Biochemist: The target is a lysozyme inhibitor LprI-like N-terminal domain-containing protein from Mucilaginibacter, possibly just one domain of it: MFRKLLLPFIVAVLFTGTLHAQSVDCSNAKTQLEMNLCAQKQFNAADKELNTLYKTLMGRLAPELKTALTLSQRKWVAFRDEEAKIYALLYEGGSMAPLAVYNSKTQSTQARIKQLKDLYEETDH

The starting binder is a nanobody, numbered sequentially along its chain: EVQLVESGGGLVQAGGSLRLSCVASGITRRLLGMAWYRQPPGNERDWVATIAGIMTNYADSVKGRFTVSRDNAKNTLYLQMNSLEPEDTATYYCWDFEHEIWGQGTLVTVSS

Structure prediction before any mutation:
């Protein structure tokens, strides 16, 4: 009898909209919605790595290099976002559009991480 | 309508290699999210690998031995299977996340 009363949490989860990216097992995603959430998660991880590296660089650079990197990074962010809009339009009206957008952003972010790692090595003694 | 057709299965000795193909037809745009599953004899379908844009993921049992890839010009998903073990014996299916469809499957038999 008591086992039937232990399932109200499943109903509450479904009604409260707790189906967020954090609850998706990306090694077992089966729907386009789940894959879109996993692509967002991958982008968030790449973005976090980039921001950590950027802060490390900014903490080490001389003022003129800080100013140059600040402007370079702002232009790069704008470029990344405009490129992702191309993919939003290519897949507009389809369930794949979020995947396409986050895939574009992740690729750009990974390339930028490499560029900033190279800069870090150039300035590291 | 969208269809997926797998091919490349067959009989192979343990330690051998096979490359499976999954051709998508009837599509209006490139499929970004696809997966490989396998169904061992008498068992349920198990996830093997996923490709979503540049993102790839693998079941622990196949990591380092299997590689998923695709040729966008041919609308073809591949599964390269190396160092095959008898436990890899199954019917292999491709899956499209957007349309939620399966292919017909291709049988892989790995002999001892």
């Amino acid at each position: 009898m008591f086992r039937k009363l232990l399932l109200p949490f499943i109903v509450a989860v479904l009604f409260t909209g707790t189906l967020h990216a954090q609850s998706v097992d990306c090694s077992n995603a089966k729907t386009q919605l789940e894959m879109n959430l996993c692509a967002q998660k991958q982008f968030n991880a790449a973005d976090k790595e980039l921001n950590t590296l950027y802060k490390t660089l900014m903490g080490r650079l001389a003022p003129e290099l800080k100013t140059a990197l600040t402007l370079s990074q702002r232009k790069w962010v704008a470029f990344r976002d405009e490129e992702a809009k191309i993919y939003a339009l290519l897949y507009e009206g389809g369930s794949m559009a979020p995947l396409a957008v986050y895939n574009s952003k992740t690729q750009s972010t990974q390339a930028r991480i490499k560029q900033l790692k190279d800069l870090y090595e150039e300035t590291d003694h | 309508e969208v269809q997926l057709v797998e091919s490349g299965g067959g009989l192979v000795q343990a330690g051998g290699s096979l490359r499976l193909s999954c051709v998508a037809s009837g599509i209006t745009r490139r499929l970004l999210g696809m997966a490989w599953y396998r169904q061992p004899p008498g068992n349920e379908r198990d996830w093997v690998a996923t490709i979503a844009g540049i993102m790839t993921n693998y079941a622990d049992s196949v990591k380092g031995r299997f590689t998923v890839s695709r040729d966008n010009a041919k609308n073809t998903l591949y599964l390269q299977m190396n160092s095959l073990e008898p436990e890899d014996t199954a019917t292999y299916y491709c899956w499209d996340f957007e349309h939620e469809i399966w292919g017909q499957g291709t049988l892989v038999t790995v002999s001892s």

Where do they meet?

Structural biologist: Every structure and outcome here comes from computation, with nothing measured. The site joins two stretches of the target, each part helix and part loop. One runs from Cys26 through Met35 to Gln42, and the other includes Tyr91, Met96, Leu99 and Asn103. The binder's CDR1 lies against the second stretch, while CDR2 and CDR3 reach both. Each variant is compared with its parent, the best design so far.

Biochemist: What does Ala52→Gln/Ile54→Met do in CDR2?

Structural biologist: It is predicted to impair binding severely. In the parent, Ala52 rests against target Leu99, and Ile54 makes a backbone hydrogen bond to target Asn103. The variant cannot be placed reliably, so its contacts are unknown. Glutamine may be too large and polar beside that leucine.

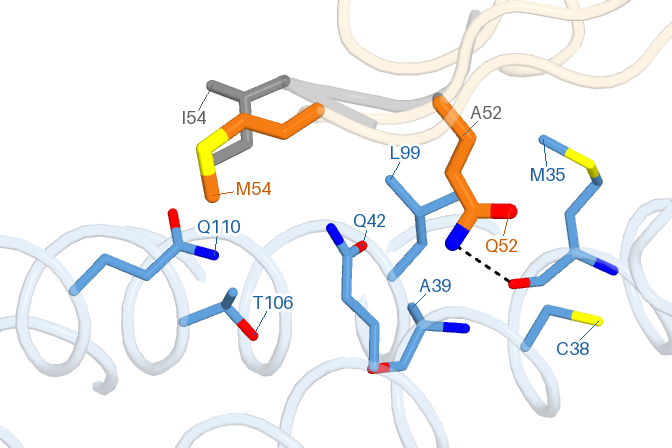
Ala52→Gln/Ile54→Met near target Met35, Gln42 and Leu99, with old side chains gray, new ones orange and target residues blue. Throughout, dashed lines are the polar contacts of just the one model drawn; a bond that most other predictions lack is treated as absent in the text.

Biochemist: And Arg30→Lys/Leu31→Phe in CDR1?

Structural biologist: Computed binding goes down. Both original residues only graze target Met96, and Arg30 also brushes target Tyr91. With such light contacts and no dependable model of the new complex, the loss is unexplained.

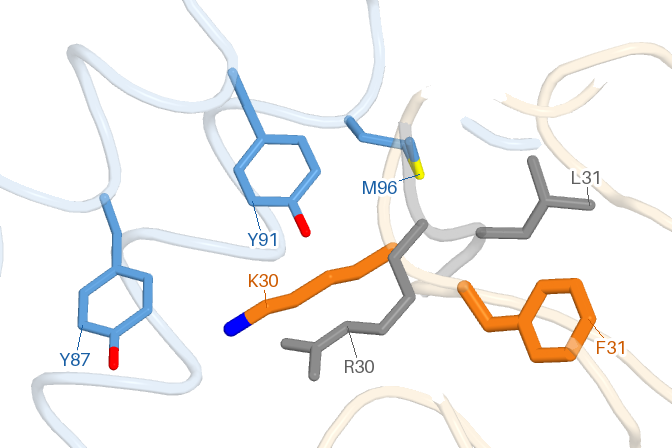
Arg30→Lys/Leu31→Phe laid onto the parent's pose, beside target Tyr87, Tyr91 and Met96.

Biochemist: What about Arg29→Leu/Gly33→Tyr, in the same loop?

Structural biologist: That comes out behind in the prediction, with its placement uncertain. Arg29 normally lies along target Tyr91 and Met96, while Gly33 skims target Met96 and Leu99. Leucine lacks arginine's reach, and tyrosine may not fit where glycine sits.

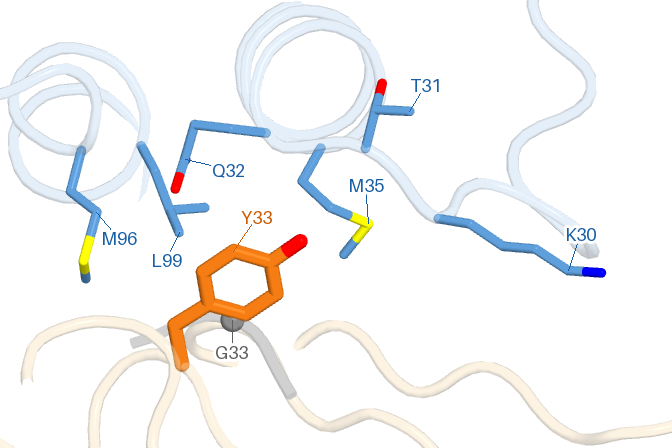
Gly33→Tyr with target Gln32, Met35, Met96 and Leu99.

Biochemist: How does Thr50→Ile/Phe97→Leu fare?

Structural biologist: Predicted affinity is lower. The binder's Thr50, in CDR2, contacts target Met35, and its Phe97, in CDR3, covers target Ala29 through Gln32 as well as Met35. No trustworthy arrangement emerges, but leucine plausibly covers less of that surface than a flat ring does.

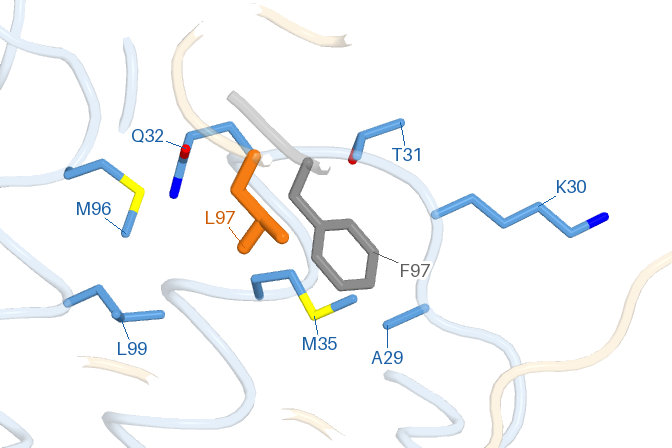
Phe97→Leu with target Ala29, Lys30, Thr31, Gln32 and Met35.

Biochemist: And Arg29→Gly/Gly53→Pro?

Structural biologist: The calculation strongly disfavors it and settles on no clear binding mode. Glycine removes the side chain that meets target Tyr91 and Met96. Proline may also distort CDR2 where Gly53 passes target Asn103.

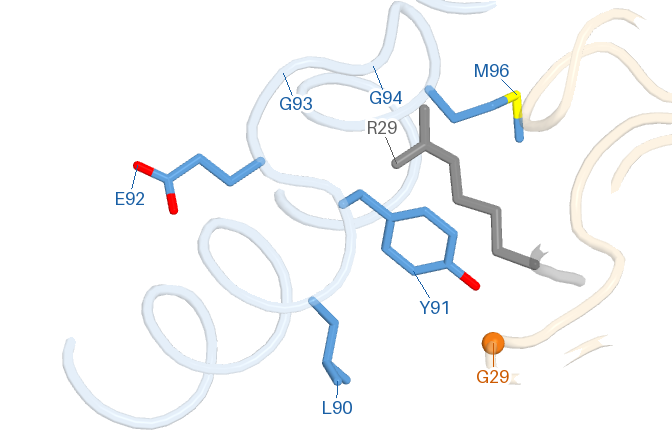
Arg29→Gly beside target Leu90, Tyr91, Glu92 and Met96.

Biochemist: What happens with Thr50→Leu/Gly53→Asn/Met55→His, all in CDR2?

Structural biologist: Computed binding drops sharply. Besides altering the residues next to target Met35 and Asn103, this replaces a flexible methionine lying against target Cys38 and Gln42. A rigid, polar histidine might fit there less well, but the variant's position is too uncertain to tell.

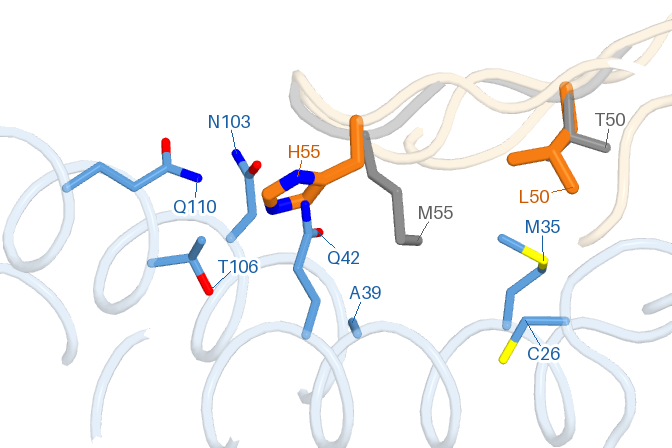
Thr50→Leu and Met55→His laid onto the parent's pose, near target Met35, Ala39 and Gln42.

Biochemist: What of Ala52→Tyr/Phe97→Ile?

Structural biologist: It is predicted to impair binding, and no convincing complex forms. Tyrosine puts a large ring where a methyl group meets target Leu99, while isoleucine removes the ring beside target Thr31 and Met35. Either could be responsible.

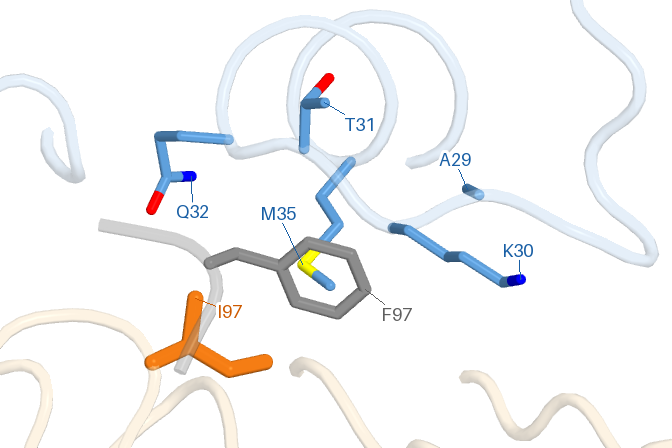
Phe97→Ile with target Lys30, Thr31, Gln32 and Met35.

Biochemist: And Leu31→Phe/Ala52→Pro?

Structural biologist: That comes out far behind in the prediction, without a credible placement. Phenylalanine enlarges a residue at the fringe of target Met96, and proline constrains the binder's backbone beside target Leu99. Every replacement of Ala52 belongs to a losing variant, though always alongside another substitution.

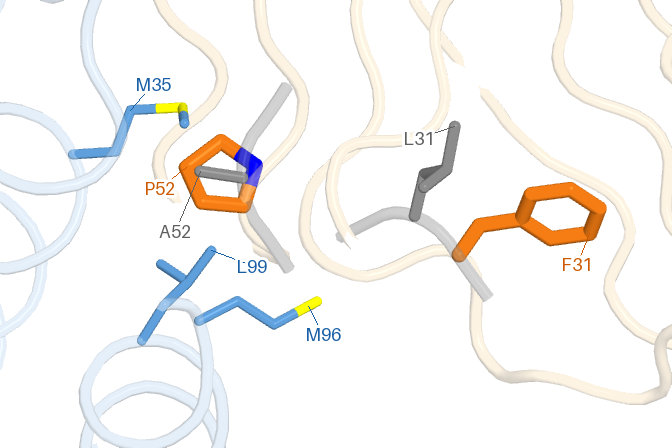
Leu31→Phe/Ala52→Pro near target Met35, Met96 and Leu99.

Biochemist: How about Arg29→Thr/Arg30→His/Thr50→Gln?

Structural biologist: Predicted affinity is much lower. CDR1 loses both arginines near target Tyr91 and Met96, and a longer polar side chain replaces the threonine beside target Met35. That could disturb both halves of the site, although the new contacts cannot be read reliably.

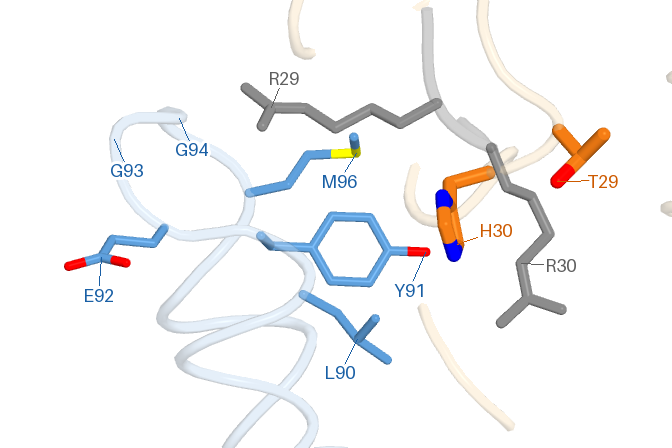
Arg29→Thr and Arg30→His laid onto the parent's pose, beside target Leu90, Tyr91 and Met96.

Biochemist: What does Arg30→Pro/Thr50→Val/Glu100→Lys do?

Structural biologist: It is predicted to improve binding and becomes the parent. Where Arg30 only brushed the target, Pro30 makes a backbone hydrogen bond to target Tyr91. The neighboring Arg29 leaves target Met96 and hydrogen-bonds to the backbone of target Leu90. Framework Trp47 shifts from target Ser27 to Lys30, and the binder's Ala52 loses target Leu99.

Val50 touches target Met35 more lightly than threonine did, and Lys100, in CDR3, makes no lasting contact. Proline may hold CDR1 in a useful shape, but the three substitutions share the credit.

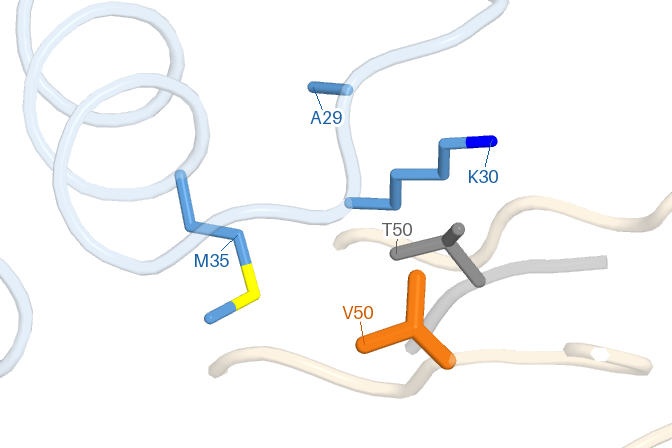
Thr50→Val with target Ala29, Lys30 and Met35.

Biochemist: On that parent, what about Ile54→Ser/Asn57→His in CDR2?

Structural biologist: Computed binding falls steeply, and the variant finds no well-defined position. Ile54 contacts target Asn103 and Gln107. Asn57 lies against target Ser27 and hydrogen-bonds to the backbone of target Cys26 and Ala29. Histidine may be unable to reproduce the geometry of that small amide.

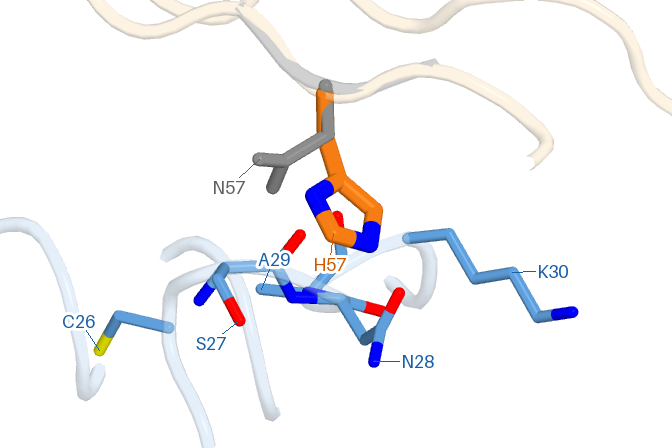
Asn57→His laid onto the parent's pose, beside target Cys26, Ser27 and Ala29.

Biochemist: And Leu32→Arg/Ile54→Phe?

Structural biologist: This is heavily disfavored by the calculation. The binder's Leu32 sits against target Tyr91, Leu99 and Ala100, a hydrophobic patch where a charge is probably costly. Phenylalanine also adds bulk near target Asn103. Without a reliable complex, both explanations remain guesses.

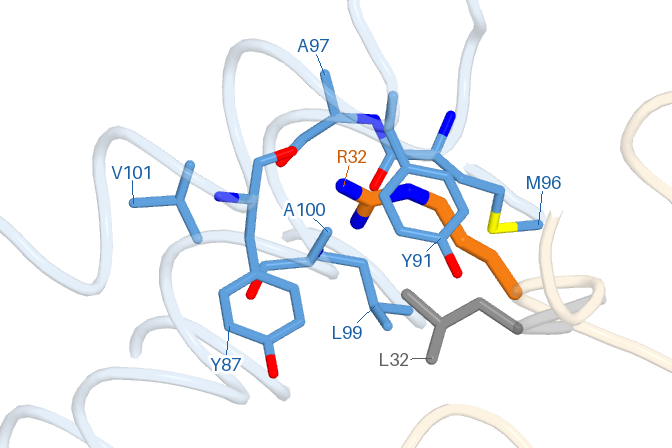
Leu32→Arg laid onto the parent's pose, among target Tyr91, Met96, Leu99 and Ala100.

Biochemist: What happens with Leu32→Gly/Gly53→Phe?

Structural biologist: It comes out ahead in the prediction and is the new parent. Gly32 keeps only faint contact with target Tyr91 and Met96. Phe53, replacing a residue that hardly reached the target, now spreads across target Tyr91, Met96, Leu99, Ala100 and Asn103. CDR2 thus takes over the hydrophobic patch from CDR1, and removing the leucine probably makes room for the ring.

The binder's Val50 also settles against target Met35, and its Glu98 gains a hydrogen bond to the backbone of target Met96. The gain comes despite Arg29 losing its bond to target Leu90 and Ile54 its bond to target Asn103.

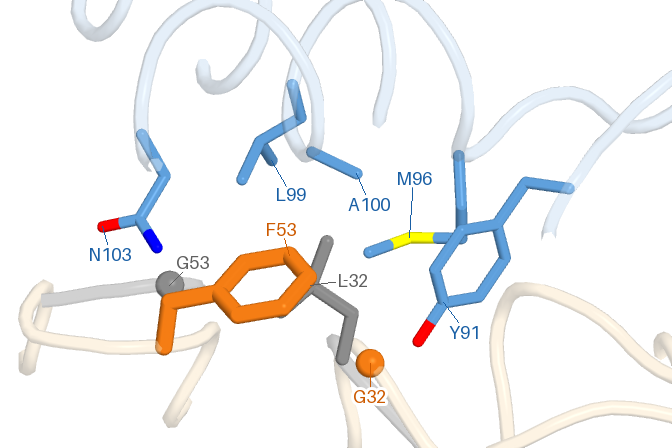
Leu32→Gly/Gly53→Phe with target Tyr91, Met96, Leu99, Ala100 and Asn103.

Biochemist: How does Ile54→Ser/Glu98→Asp fare?

Structural biologist: Predicted affinity is higher, so both are carried forward. In CDR3, Glu98 contacted target Tyr91 and Met96. The shorter Asp98 lies against target Gly94 and Met96, hydrogen-bonding to the backbone of both Ser95 and Met96. A carboxylate on a short tether may suit this turn of the target.

The binder's Phe97 and Leu31 gain backbone hydrogen bonds to target Ser95 and Tyr91 respectively, while Arg29 and Pro30 lose their bonds to target Glu92 and Tyr91. Ser54, like the isoleucine in this parent, only grazes target Asn103. Its tolerance here points toward Asn57→His as the earlier problem, though the parents differ.

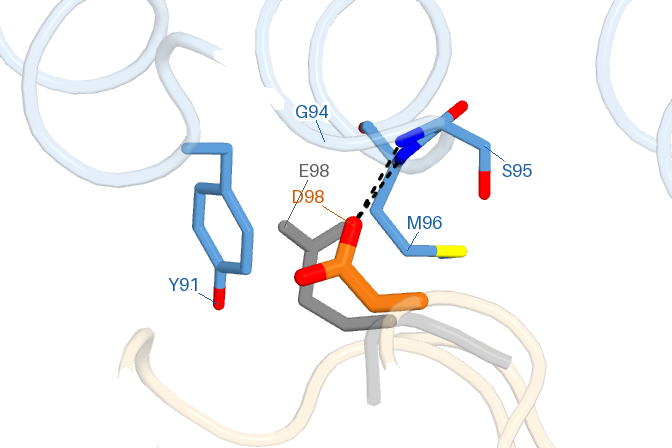
Glu98→Asp with target Tyr91, Gly94, Ser95 and Met96.

Biochemist: What about Arg29→Lys/Ser54→Asp/Phe97→Gln?

Structural biologist: Computed binding goes down a long way. Lys29 hydrogen-bonds to the backbone of target Glu92 but gives up arginine's contacts with target Tyr91 and Gly94. Asp54 has no steady partner. Gln97 bonds to the backbone of target Gln32, losing the ring's contacts with target Thr31 and Met35 and the backbone bond to target Ser95. The binder's Leu31 also loses its bond to target Tyr91. The new polar contacts apparently cannot repay these losses.

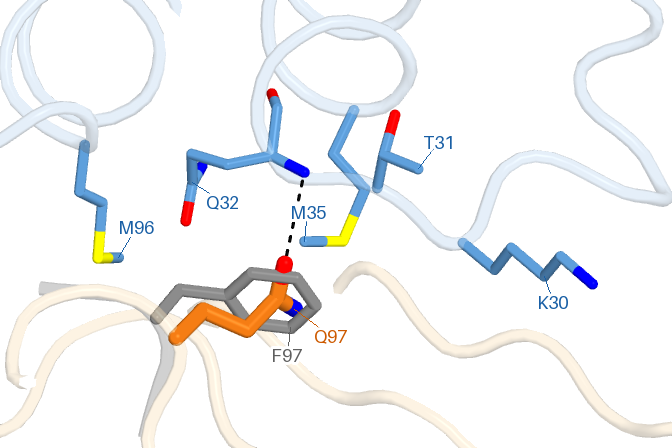
Phe97→Gln with target Thr31, Gln32, Met35 and Met96.

Biochemist: And Gly32→Ile/Phe97→Ile?

Structural biologist: The pair is predicted to impair binding greatly. Ile32 presses against target Tyr91 and Met96 more than glycine did, but the binder's Phe53 loses Met96 and its Leu31 loses the Tyr91 bond. That suggests competition for the same space. Meanwhile Ile97 shifts to target Gln32 and Met96, abandoning Thr31, Met35 and Ser95. Extra hydrophobic contact seems little help when it displaces existing interactions.

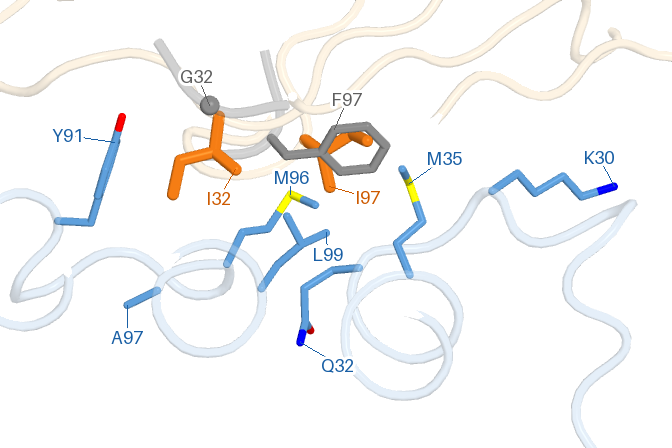
Gly32→Ile/Phe97→Ile among target Gln32, Met35, Tyr91 and Met96.

Biochemist: What does Phe53→Gly/Asn57→Trp/Phe97→Leu do?

Structural biologist: It falls well behind in the prediction, with no dependable placement. It removes the ring on the target's hydrophobic patch, the amide bonded to target Cys26 and Ala29, and the ring beside target Met35. Their separate costs cannot be distinguished.

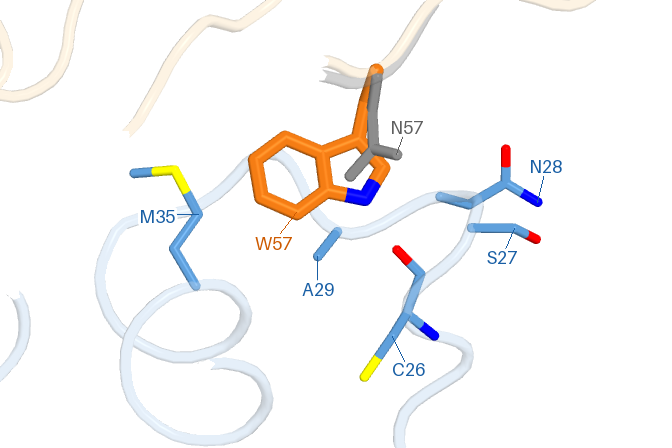
Asn57→Trp laid onto the parent's pose, near target Cys26, Ser27 and Ala29.

Biochemist: Which design is best overall?

Structural biologist: The one carrying Arg30→Pro/Leu32→Gly/Thr50→Val/Gly53→Phe/Ile54→Ser/Glu98→Asp/Glu100→Lys. Its predicted binding is far better than the start's, although the modelled interface is only moderately confident. Its sequence is: EVQLVESGGGLVQAGGSLRLSCVASGITRPLGGMAWYRQPPGNERDWVAVIAFSMTNYADSVKGRFTVSRDNAKNTLYLQMNSLEPEDTATYYCWDFDHKIWGQGTLVTVSS

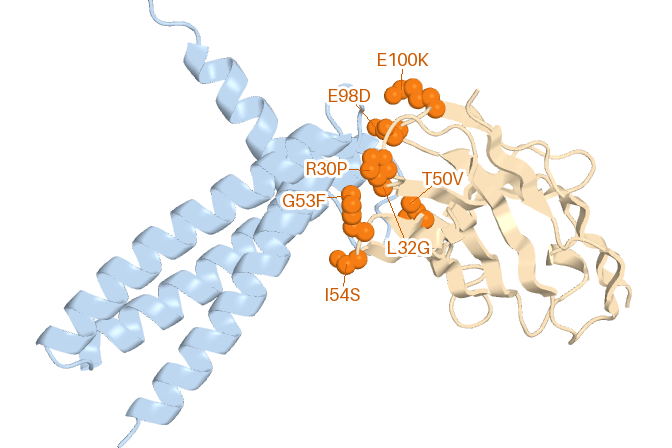
The whole final complex, with the target pale blue, the binder pale orange and side chains that differ from the start as orange spheres.

Biochemist: So what does this target want from a binder?

Structural biologist: The predictions favor two aromatic anchors: Phe53 on the patch around target Tyr91, Met96 and Leu99, with glycine at binder position 32 leaving room, and Phe97 against target Thr31 and Met35. They also favor short polar side chains that reach the target's backbone, with Asn57 at target Cys26 and Ala29, and Asp98 at target Ser95 and Met96. The binder's Arg29, Pro30 and Leu31 hold the edge around target Tyr91, while Val50 and Met55 give nonpolar contact with target Met35, and Trp47 meets target Lys30.

They disfavor variants that replace the binder's Phe97, Asn57 or Arg29, enlarge Ala52, go larger than valine at position 50, or put charge or competing bulk at position 32. Since every substitution comes with others, these preferences are firmer for the combinations than for any single residue.